Student: The target is a methyl-accepting chemotaxis protein from Pseudovibrio.

Target sequence: MTDTGKEKCAHTSLRNEVDQLRLSSNHLKNLMYSMSVVMSERMEHTQEYEALLTLFDTVRNQVENVETSANAISEFVEICAPEAPASK

Starting binder sequence: MSIEKLSFKELEKILEEVFKILKKRLKNLSPKEAKALKKHISDYGGEDIDDDIDDEELFEIFFKITMKLFRRVLR

Predicted complex (target, then binder):
């Protein structure tokens, strides 16, 4: 059990990386949504607007896939963490 | 526009060009629009924005933060 602190540090580092990815993903989606609102007010009824919405939607979908993966990894790490005091 | 199958590098380049166009097309934001963008930059970008910043500088900061997040998330 001499390396428990090392494993705990690695789990903490992974958890932090996953948390930052989730936060960054959410912030990116919110910023892009904010711009899409401005675009709809200024560029509605143009082919440019439709193309830009498709681009933003494509990015949002890719971000949501990353978010889903990050959430799954985070939950698995918490369940399987060896330093967790889980009576095992 | 067929952008769903683009690589990260291709998408990054397209987004940079799009933001240049948006900066030119969306000049003279309303006070409500500018306030909303400033709030979102503060909330999601972690930068304080002065109330007297002009629209062009505001969009430059918004674009910078958005591309930074894009590269962090999707690279």
């Amino acid at each position: 059990m001499t390396d428990t602190g090392k494993e705990k540090c690695a789990h903490t580092s992974l958890r932090n990386e996953v948390d930052q990815l989730r936060l960054s993903s959410n912030h990116l989606k919110n910023l892009m949504y904010s711009m899409s609102v401005v675009m709809s007010e200024r560029m509605e009824h143009t082919q440019e607007y439709e193309a830009l919405l498709t681009l933003f939607d494509t990015v949002r979908n890719q971000v949501e896939n990353v978010e889903t993966s990050a959430n799954a990894i985070s939950e698995f790490v918490e369940i399987c963490a060896p330093e967790a005091p889980a009576s095992k | 526009m067929s952008i769903e199958k683009l690589s990260f590098k291709e998408l990054e380049k397209i987004l940079e060009e799009v933001f240049k166009i948006l900066k030119k097309r969306l000049k003279n934001l309303s006070p409500k629009e500018a306030k909303a963008l400033k709030k979102h930059i503060s909330d999601y970008g972690g930068e304080d924005i002065d109330d007297d910043i002009d629209d062009e500088e505001l969009f430059e900061i918004f674009f910078k933060i958005t591309m930074k997040l894009f590269r962090r998330v999707l690279r």

All structures and outcomes here are computed predictions, untested by experiment.

What happens with Leu15Met and Val73Met in the binder?

Tutor: Leu15 rests on target Leu55, and Val73 nestles among target Leu21, Ser24, Ser25, Leu28, Val63 and Val66. The candidate is predicted to bind far worse than the starting design, which remains the reference. No reliable bound arrangement emerges. Methionine may be too long for Val73's niche, though either mutation could be responsible.

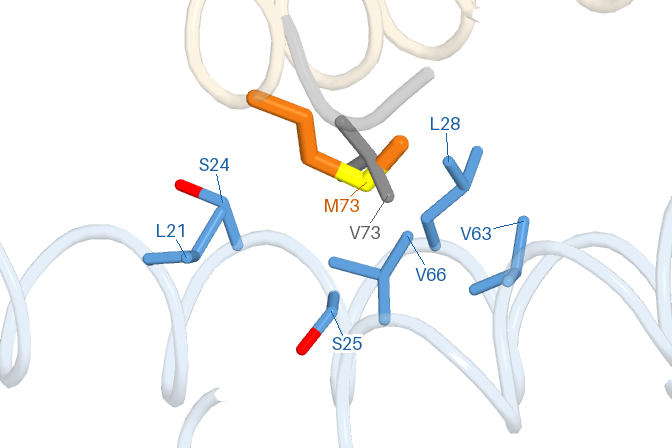
Binder Val73Met beside target Leu21, Ser24, Leu28 and Val66, with the old side chain gray, the new one orange and target residues blue. Dashes in these pictures mark polar contacts in a single prediction; the text follows the consensus of the predictions, so the two can differ.

Student: How about Leu11Ile with Phe62Ser?

Tutor: Leu11 only grazes target Leu55, Val59 and Gln62, while Phe62 lies against target Leu31 and Met35. This pair is computed to be strongly unfavorable. The binder's placement becomes uncertain, plausibly because small, polar serine cannot cover that hydrophobic patch.

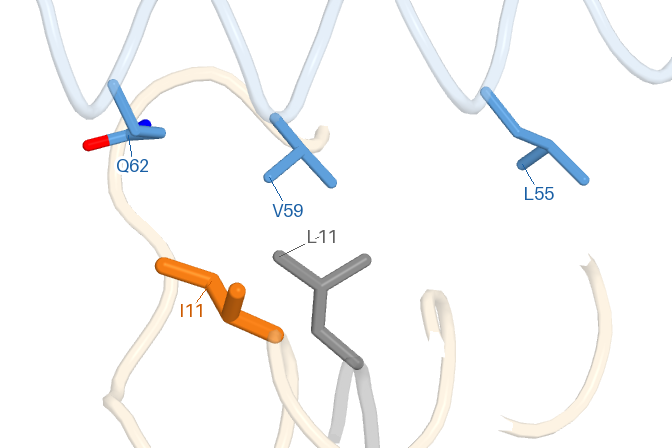
Binder Leu11Ile near target Leu55, Val59 and Gln62.

Student: And Leu29Ile with Phe70Met?

Tutor: Leu29, in a loop, brushes target Val38 and Arg42, and Phe70 leans on target Leu28. The candidate is far inferior by the score, with no dependable complex to inspect. Losing a rigid ring may loosen the packing, or isoleucine's branching may strain the loop.

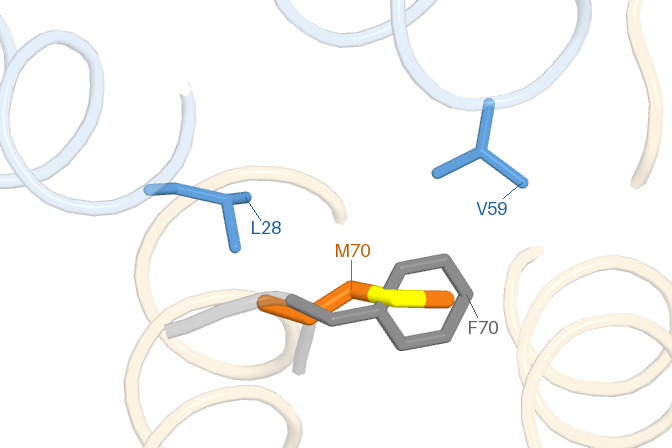
Binder Phe70Met near target Leu28 and Val59.

Student: What do Glu4Asp and Tyr44Ala do?

Tutor: Glu4 has no steady partner. Tyr44 contacts target His27, Asn30 and Leu31, with a backbone hydrogen bond to His27. The modelled interface improves, making this the new reference. Ala44 still touches His27 and Leu31, binder Asp43 now makes a backbone hydrogen bond with His27, and Asp4 skims target Thr58 and Gln62. Removing the ring may let the binder's second helix settle, but neither mutation is isolated.

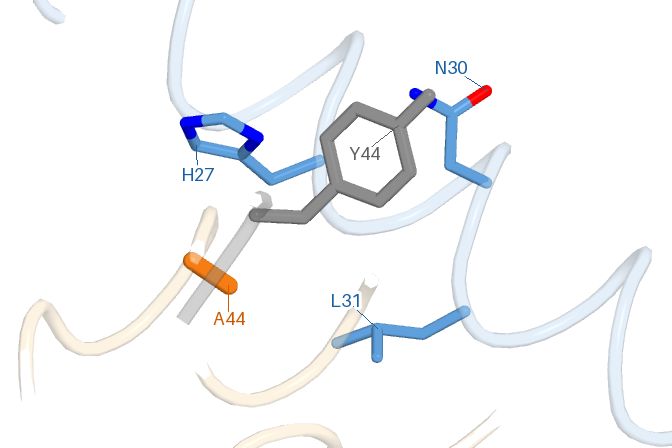
Binder Tyr44Ala beside target His27, Asn30 and Leu31.

Student: What about Ala44Phe and Phe62Tyr?

Tutor: Ala44 meets target His27 and Leu31, and Phe62 covers target Leu31 and Met35. The combination is computed to be unfavorable. Phe44 regains tyrosine's former contacts and Tyr62 hydrogen-bonds to Leu31's backbone, but binder Ile3 leaves target Thr58 and binder Leu15 trades target Leu55 for Phe56. The added bulk may shift the whole binder.

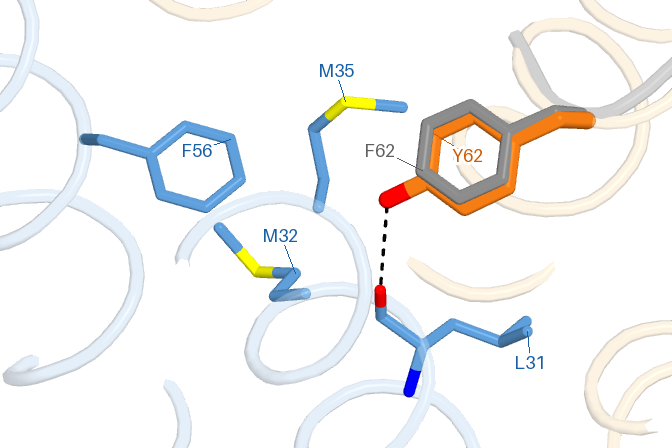
Binder Phe62Tyr among target Leu31, Met32, Met35 and Phe56.

Student: Suppose we take Asp43Leu and Val73Ala?

Tutor: Asp43 has that backbone bond with target His27, and Val73 fills the niche around target Leu21 and Val66. Predicted binding is much worse, and no trustworthy arrangement appears. Alanine may leave a cavity, which with the methionine result suggests a size-sensitive site, although Asp43Leu could also contribute.

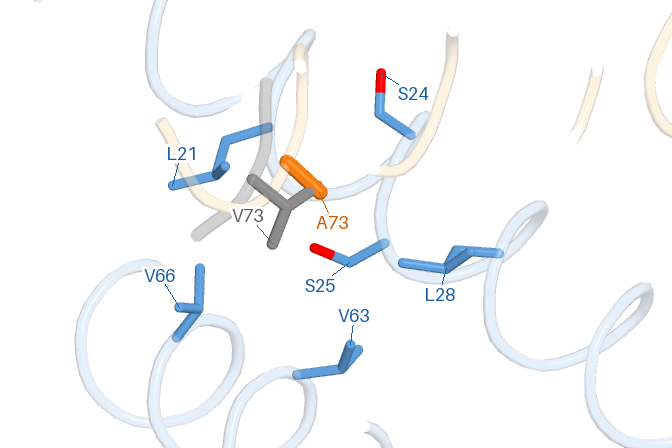
Binder Val73Ala among target Leu21, Ser24, Leu28, Val63 and Val66.

Student: How do Leu69Tyr and Arg72Trp fare?

Tutor: Leu69 lies along target Ser24, His27 and Leu28, and Arg72 hydrogen-bonds to Ser24. The modelled interface deteriorates. Tyr69 additionally reaches target Leu31, and Trp72 presses on target Gln20 and Ser24, but Arg72's hydrogen bond disappears, as does binder Asp43's bond with His27. Extra aromatic surface apparently does not repay those polar losses.

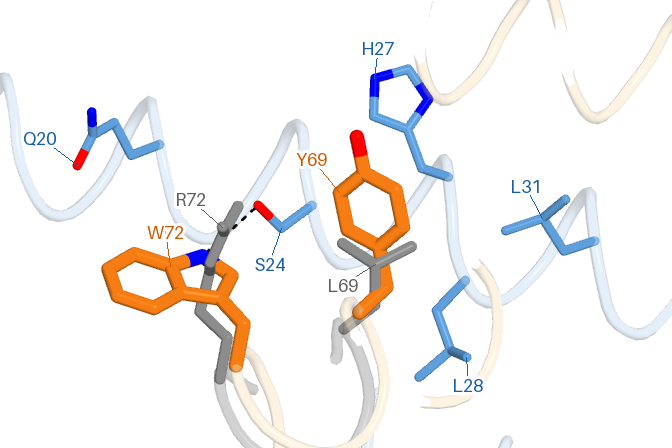
Binder Leu69Tyr and Arg72Trp beside target Gln20, Ser24, His27, Leu28 and Leu31.

Student: What comes of Ile3Gln with Ala44Ile?

Tutor: Ile3 touches target Thr58, and Ala44 sits against target His27 and Leu31. By the score, the candidate is greatly inferior. Its position on the target is unresolved. Branched isoleucine may fit poorly at 44, or glutamine may sacrifice useful nonpolar contact.

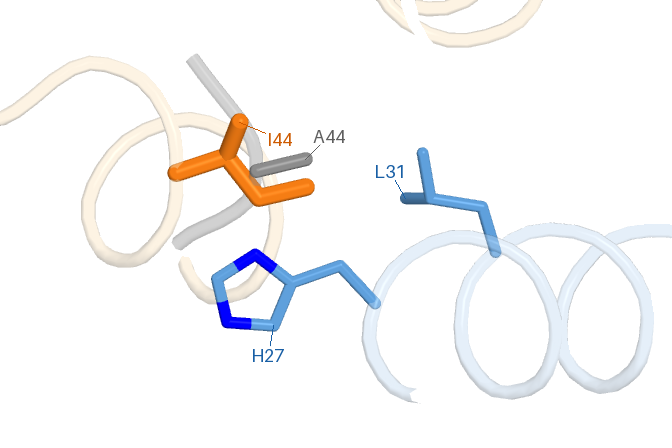
Binder Ala44Ile beside target His27 and Leu31.

Student: And Arg25Gln with Asn28Gln?

Tutor: Binder Arg25 forms a salt bridge with target Glu48, and binder Asn28 makes a backbone hydrogen bond with target Arg42. These mutations are computed to be highly unfavorable, leaving no convincing complex. Neutral glutamine cannot keep the salt bridge, and replacing asparagine might also disturb the loop's shape.

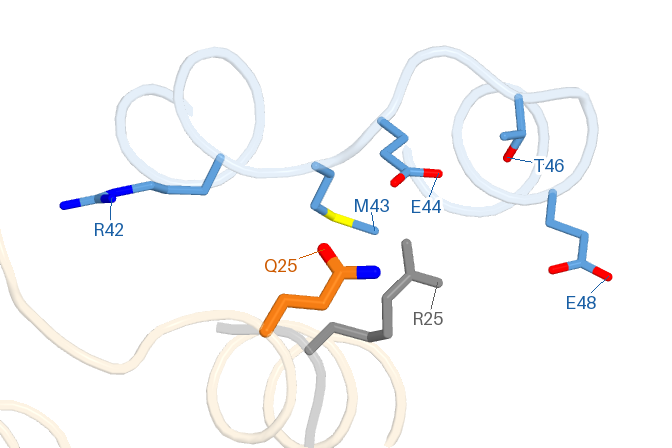
Binder Arg25Gln near target Arg42, Met43 and Glu48.

Student: What follows from Lys27Arg and Leu74Phe?

Tutor: Lys27 has a backbone hydrogen bond with target Arg42, and Leu74 contacts target Gln62 and Val63. The candidate is predicted to bind worse. Arg27 keeps the bond and Phe74 adds target Val66, but binder Leu11 and Leu15 lose target Val59, and Val73 loses Val63. The ring may displace neighboring packing, though arginine's share is unknown.

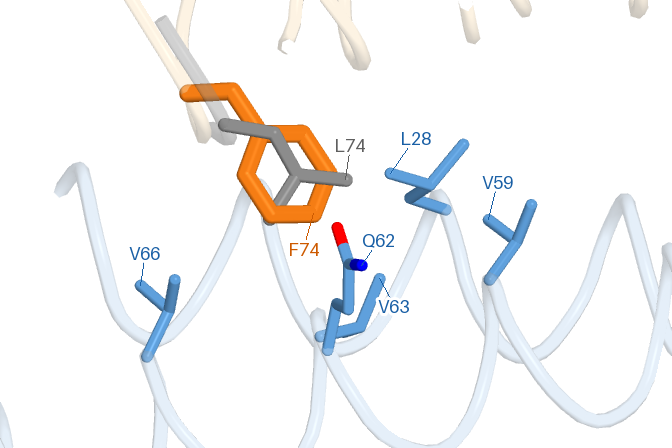
Binder Leu74Phe near target Val59, Gln62, Val63 and Val66.

Student: What about His40Pro and Leu69Glu?

Tutor: His40 contacts target Asn30, Leu31 and Ser34, hydrogen-bonding to the serine. Leu69 rests on target Ser24, His27 and Leu28. The modelled interface improves greatly, and this candidate becomes the reference. Pro40 keeps the packing without the bond, while binder Ala36 gains a backbone hydrogen bond with Ser34. Glu69 retains leucine's contacts and hydrogen-bonds to Ser24. Proline may reshape the second helix to fit, and glutamate seems suited to a partly polar patch, but their effects are not separated.

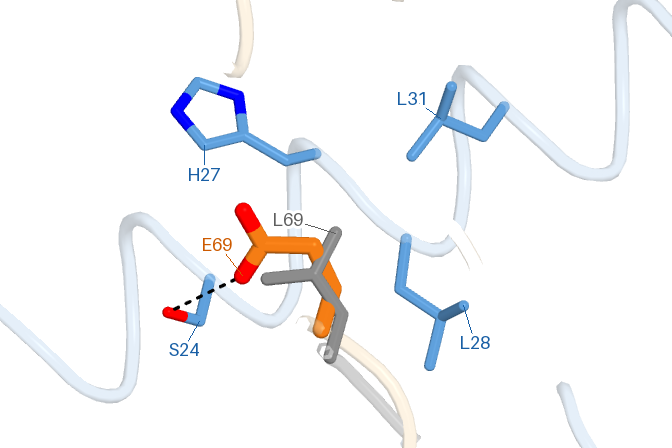
Binder Leu69Glu beside target Ser24, His27, Leu28 and Leu31.

Student: How does Ile14Ala with Pro40His compare?

Tutor: Ile14 leans on target Leu55, and Pro40 on target Asn30, Leu31 and Ser34. The result is far inferior by the score. Ala14 still meets Leu55, while His40 touches only Ser34, restoring its hydrogen bond. Binder Ala36 loses its bond, and binder Leu37 leaves target Met35 and Val38. This suggests proline helps seat the helix, although shrinking Ile14 may cost something too.

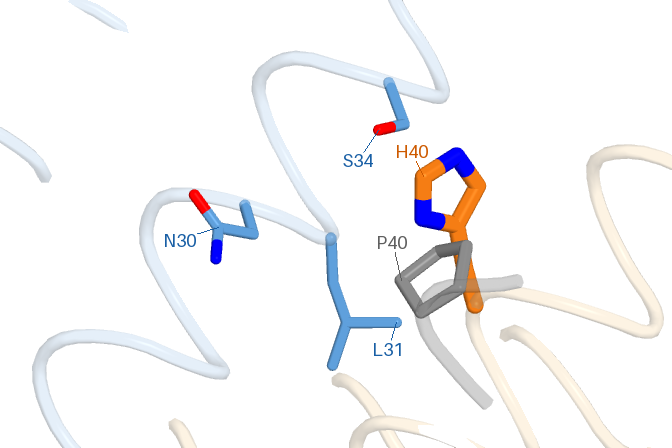
Binder Pro40His beside target Asn30, Leu31 and Ser34.

Student: And Ala44Gly with Phe70Tyr?

Tutor: Ala44 touches target His27, and Phe70 lies on target Leu28 and Val59. The pair is computed to be unfavorable. Both new residues make only faint contact with those partners. Glycine removes the methyl group and may loosen the helix, while tyrosine's hydroxyl probably suits hydrophobic surroundings poorly.

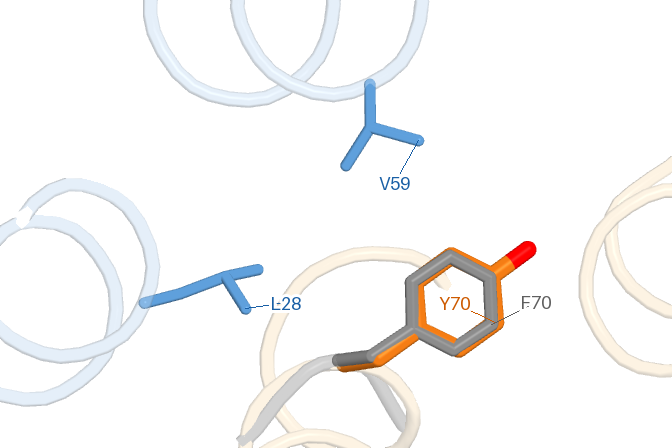
Binder Phe70Tyr near target Leu28 and Val59.

Student: What happens with Pro40Gly and Ala44Tyr?

Tutor: Pro40 sits against target Asn30, Leu31 and Ser34, and Ala44 against target His27. The modelled interface deteriorates sharply. Gly40 hardly reaches Leu31 and Ser34, and Tyr44 finds no partner beyond His27. Farther away, binder Leu15 loses target Leu55 and binder Leu26 loses target Val38. Flexibility at 40, bulk at 44, or both may unseat the binder.

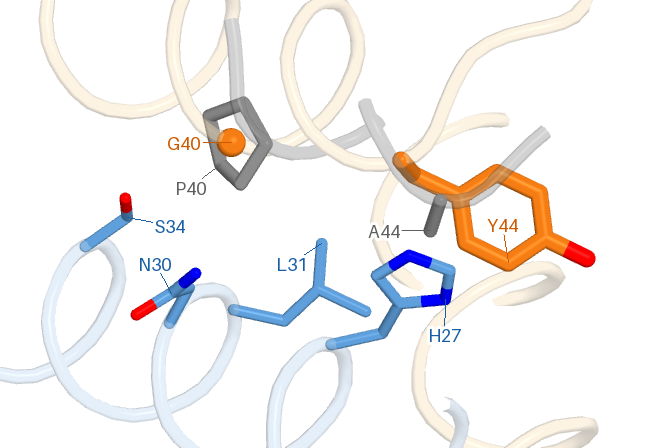
Binder Pro40Gly and Ala44Tyr beside target His27, Asn30, Leu31 and Ser34.

Student: What about Val18Ala with Leu74Phe?

Tutor: Val18 contacts target Leu52 and Leu55, and Leu74 meets target Gln62 and Val63. This candidate is predicted to bind better and becomes the reference. Ala18 only brushes its leucines, Phe74 adds target Val66, and binder Leu15 gains target Phe56, though Val73 again loses Val63. Perhaps alanine lets the first helix settle closer. Leu74Phe also appeared in an inferior candidate, so its value may depend on context, or the gain may come from Ala18.

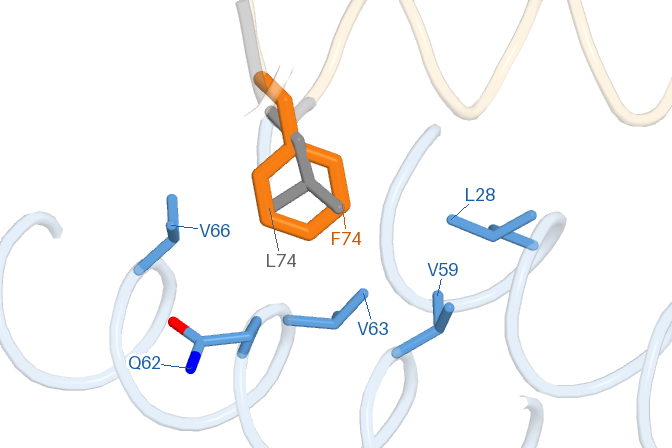
Binder Leu74Phe beside target Leu28, Gln62, Val63 and Val66.

Student: And Leu26Phe with Val73Arg?

Tutor: Leu26 tucks against target Val38, Arg42 and Met43, and Val73 against target Leu21, Ser24, Ser25 and Val66. Predicted binding is far worse, with no credible placement. A long, charged arginine probably cannot fit valine's niche, and phenylalanine may crowd the loop.

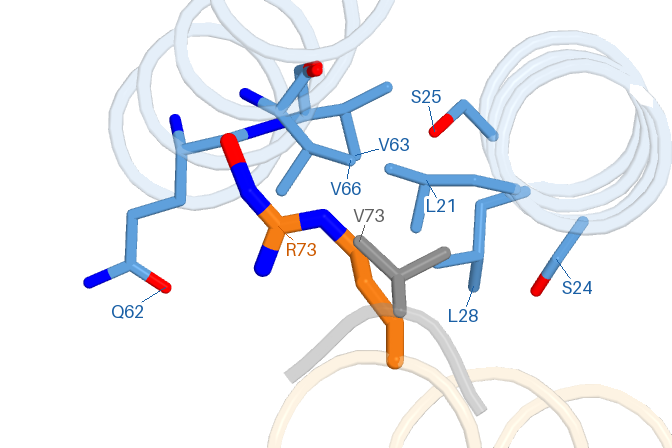
Binder Val73Arg among target Leu21, Ser24, Ser25 and Val66.

Student: Which design is best overall?

Tutor: The one carrying Glu4Asp, Val18Ala, His40Pro, Tyr44Ala, Leu69Glu and Leu74Phe. It is far superior to the start by the score, and its interface is confidently predicted.

Final binder sequence: MSIDKLSFKELEKILEEAFKILKKRLKNLSPKEAKALKKPISDAGGEDIDDDIDDEELFEIFFKITMKEFRRVFR

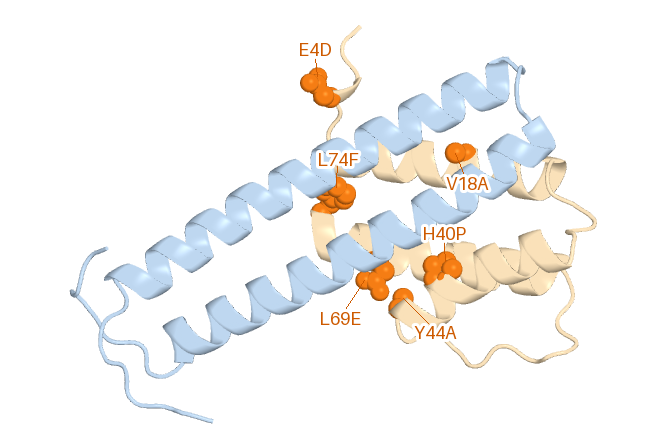
The whole final complex, with the target pale blue, the binder pale orange and side chains differing from the start as orange spheres.

Student: What does this target want from a binder?

Tutor: The predictions favor a hydrophobic center: binder Phe62 on target Leu31 and Met35, Phe70 on target Leu28 and Val59, Ile14 and Leu15 on target Leu55, and Leu22 and Leu26 around target Met39 and Met43. They favor compact valine at 73, facing target Leu21 and Val66, proline at 40 against target Asn30, Leu31 and Ser34, and alanine at 44 beside target His27. At the edges, they favor polar partners: binder Glu69 for target Ser24, Arg25 for target Glu48, and the loop at 27 and 28 for target Arg42. Alanine at 18 with phenylalanine at 74 is favored as a pair.

They disfavor resizing or charging position 73, adding bulk at 44, glycine at 40 or 44, hydroxyl-bearing residues at 62 or 70, and aromatics at 69 and 72 together. Since mutations always come in pairs, each single-position preference remains an inference.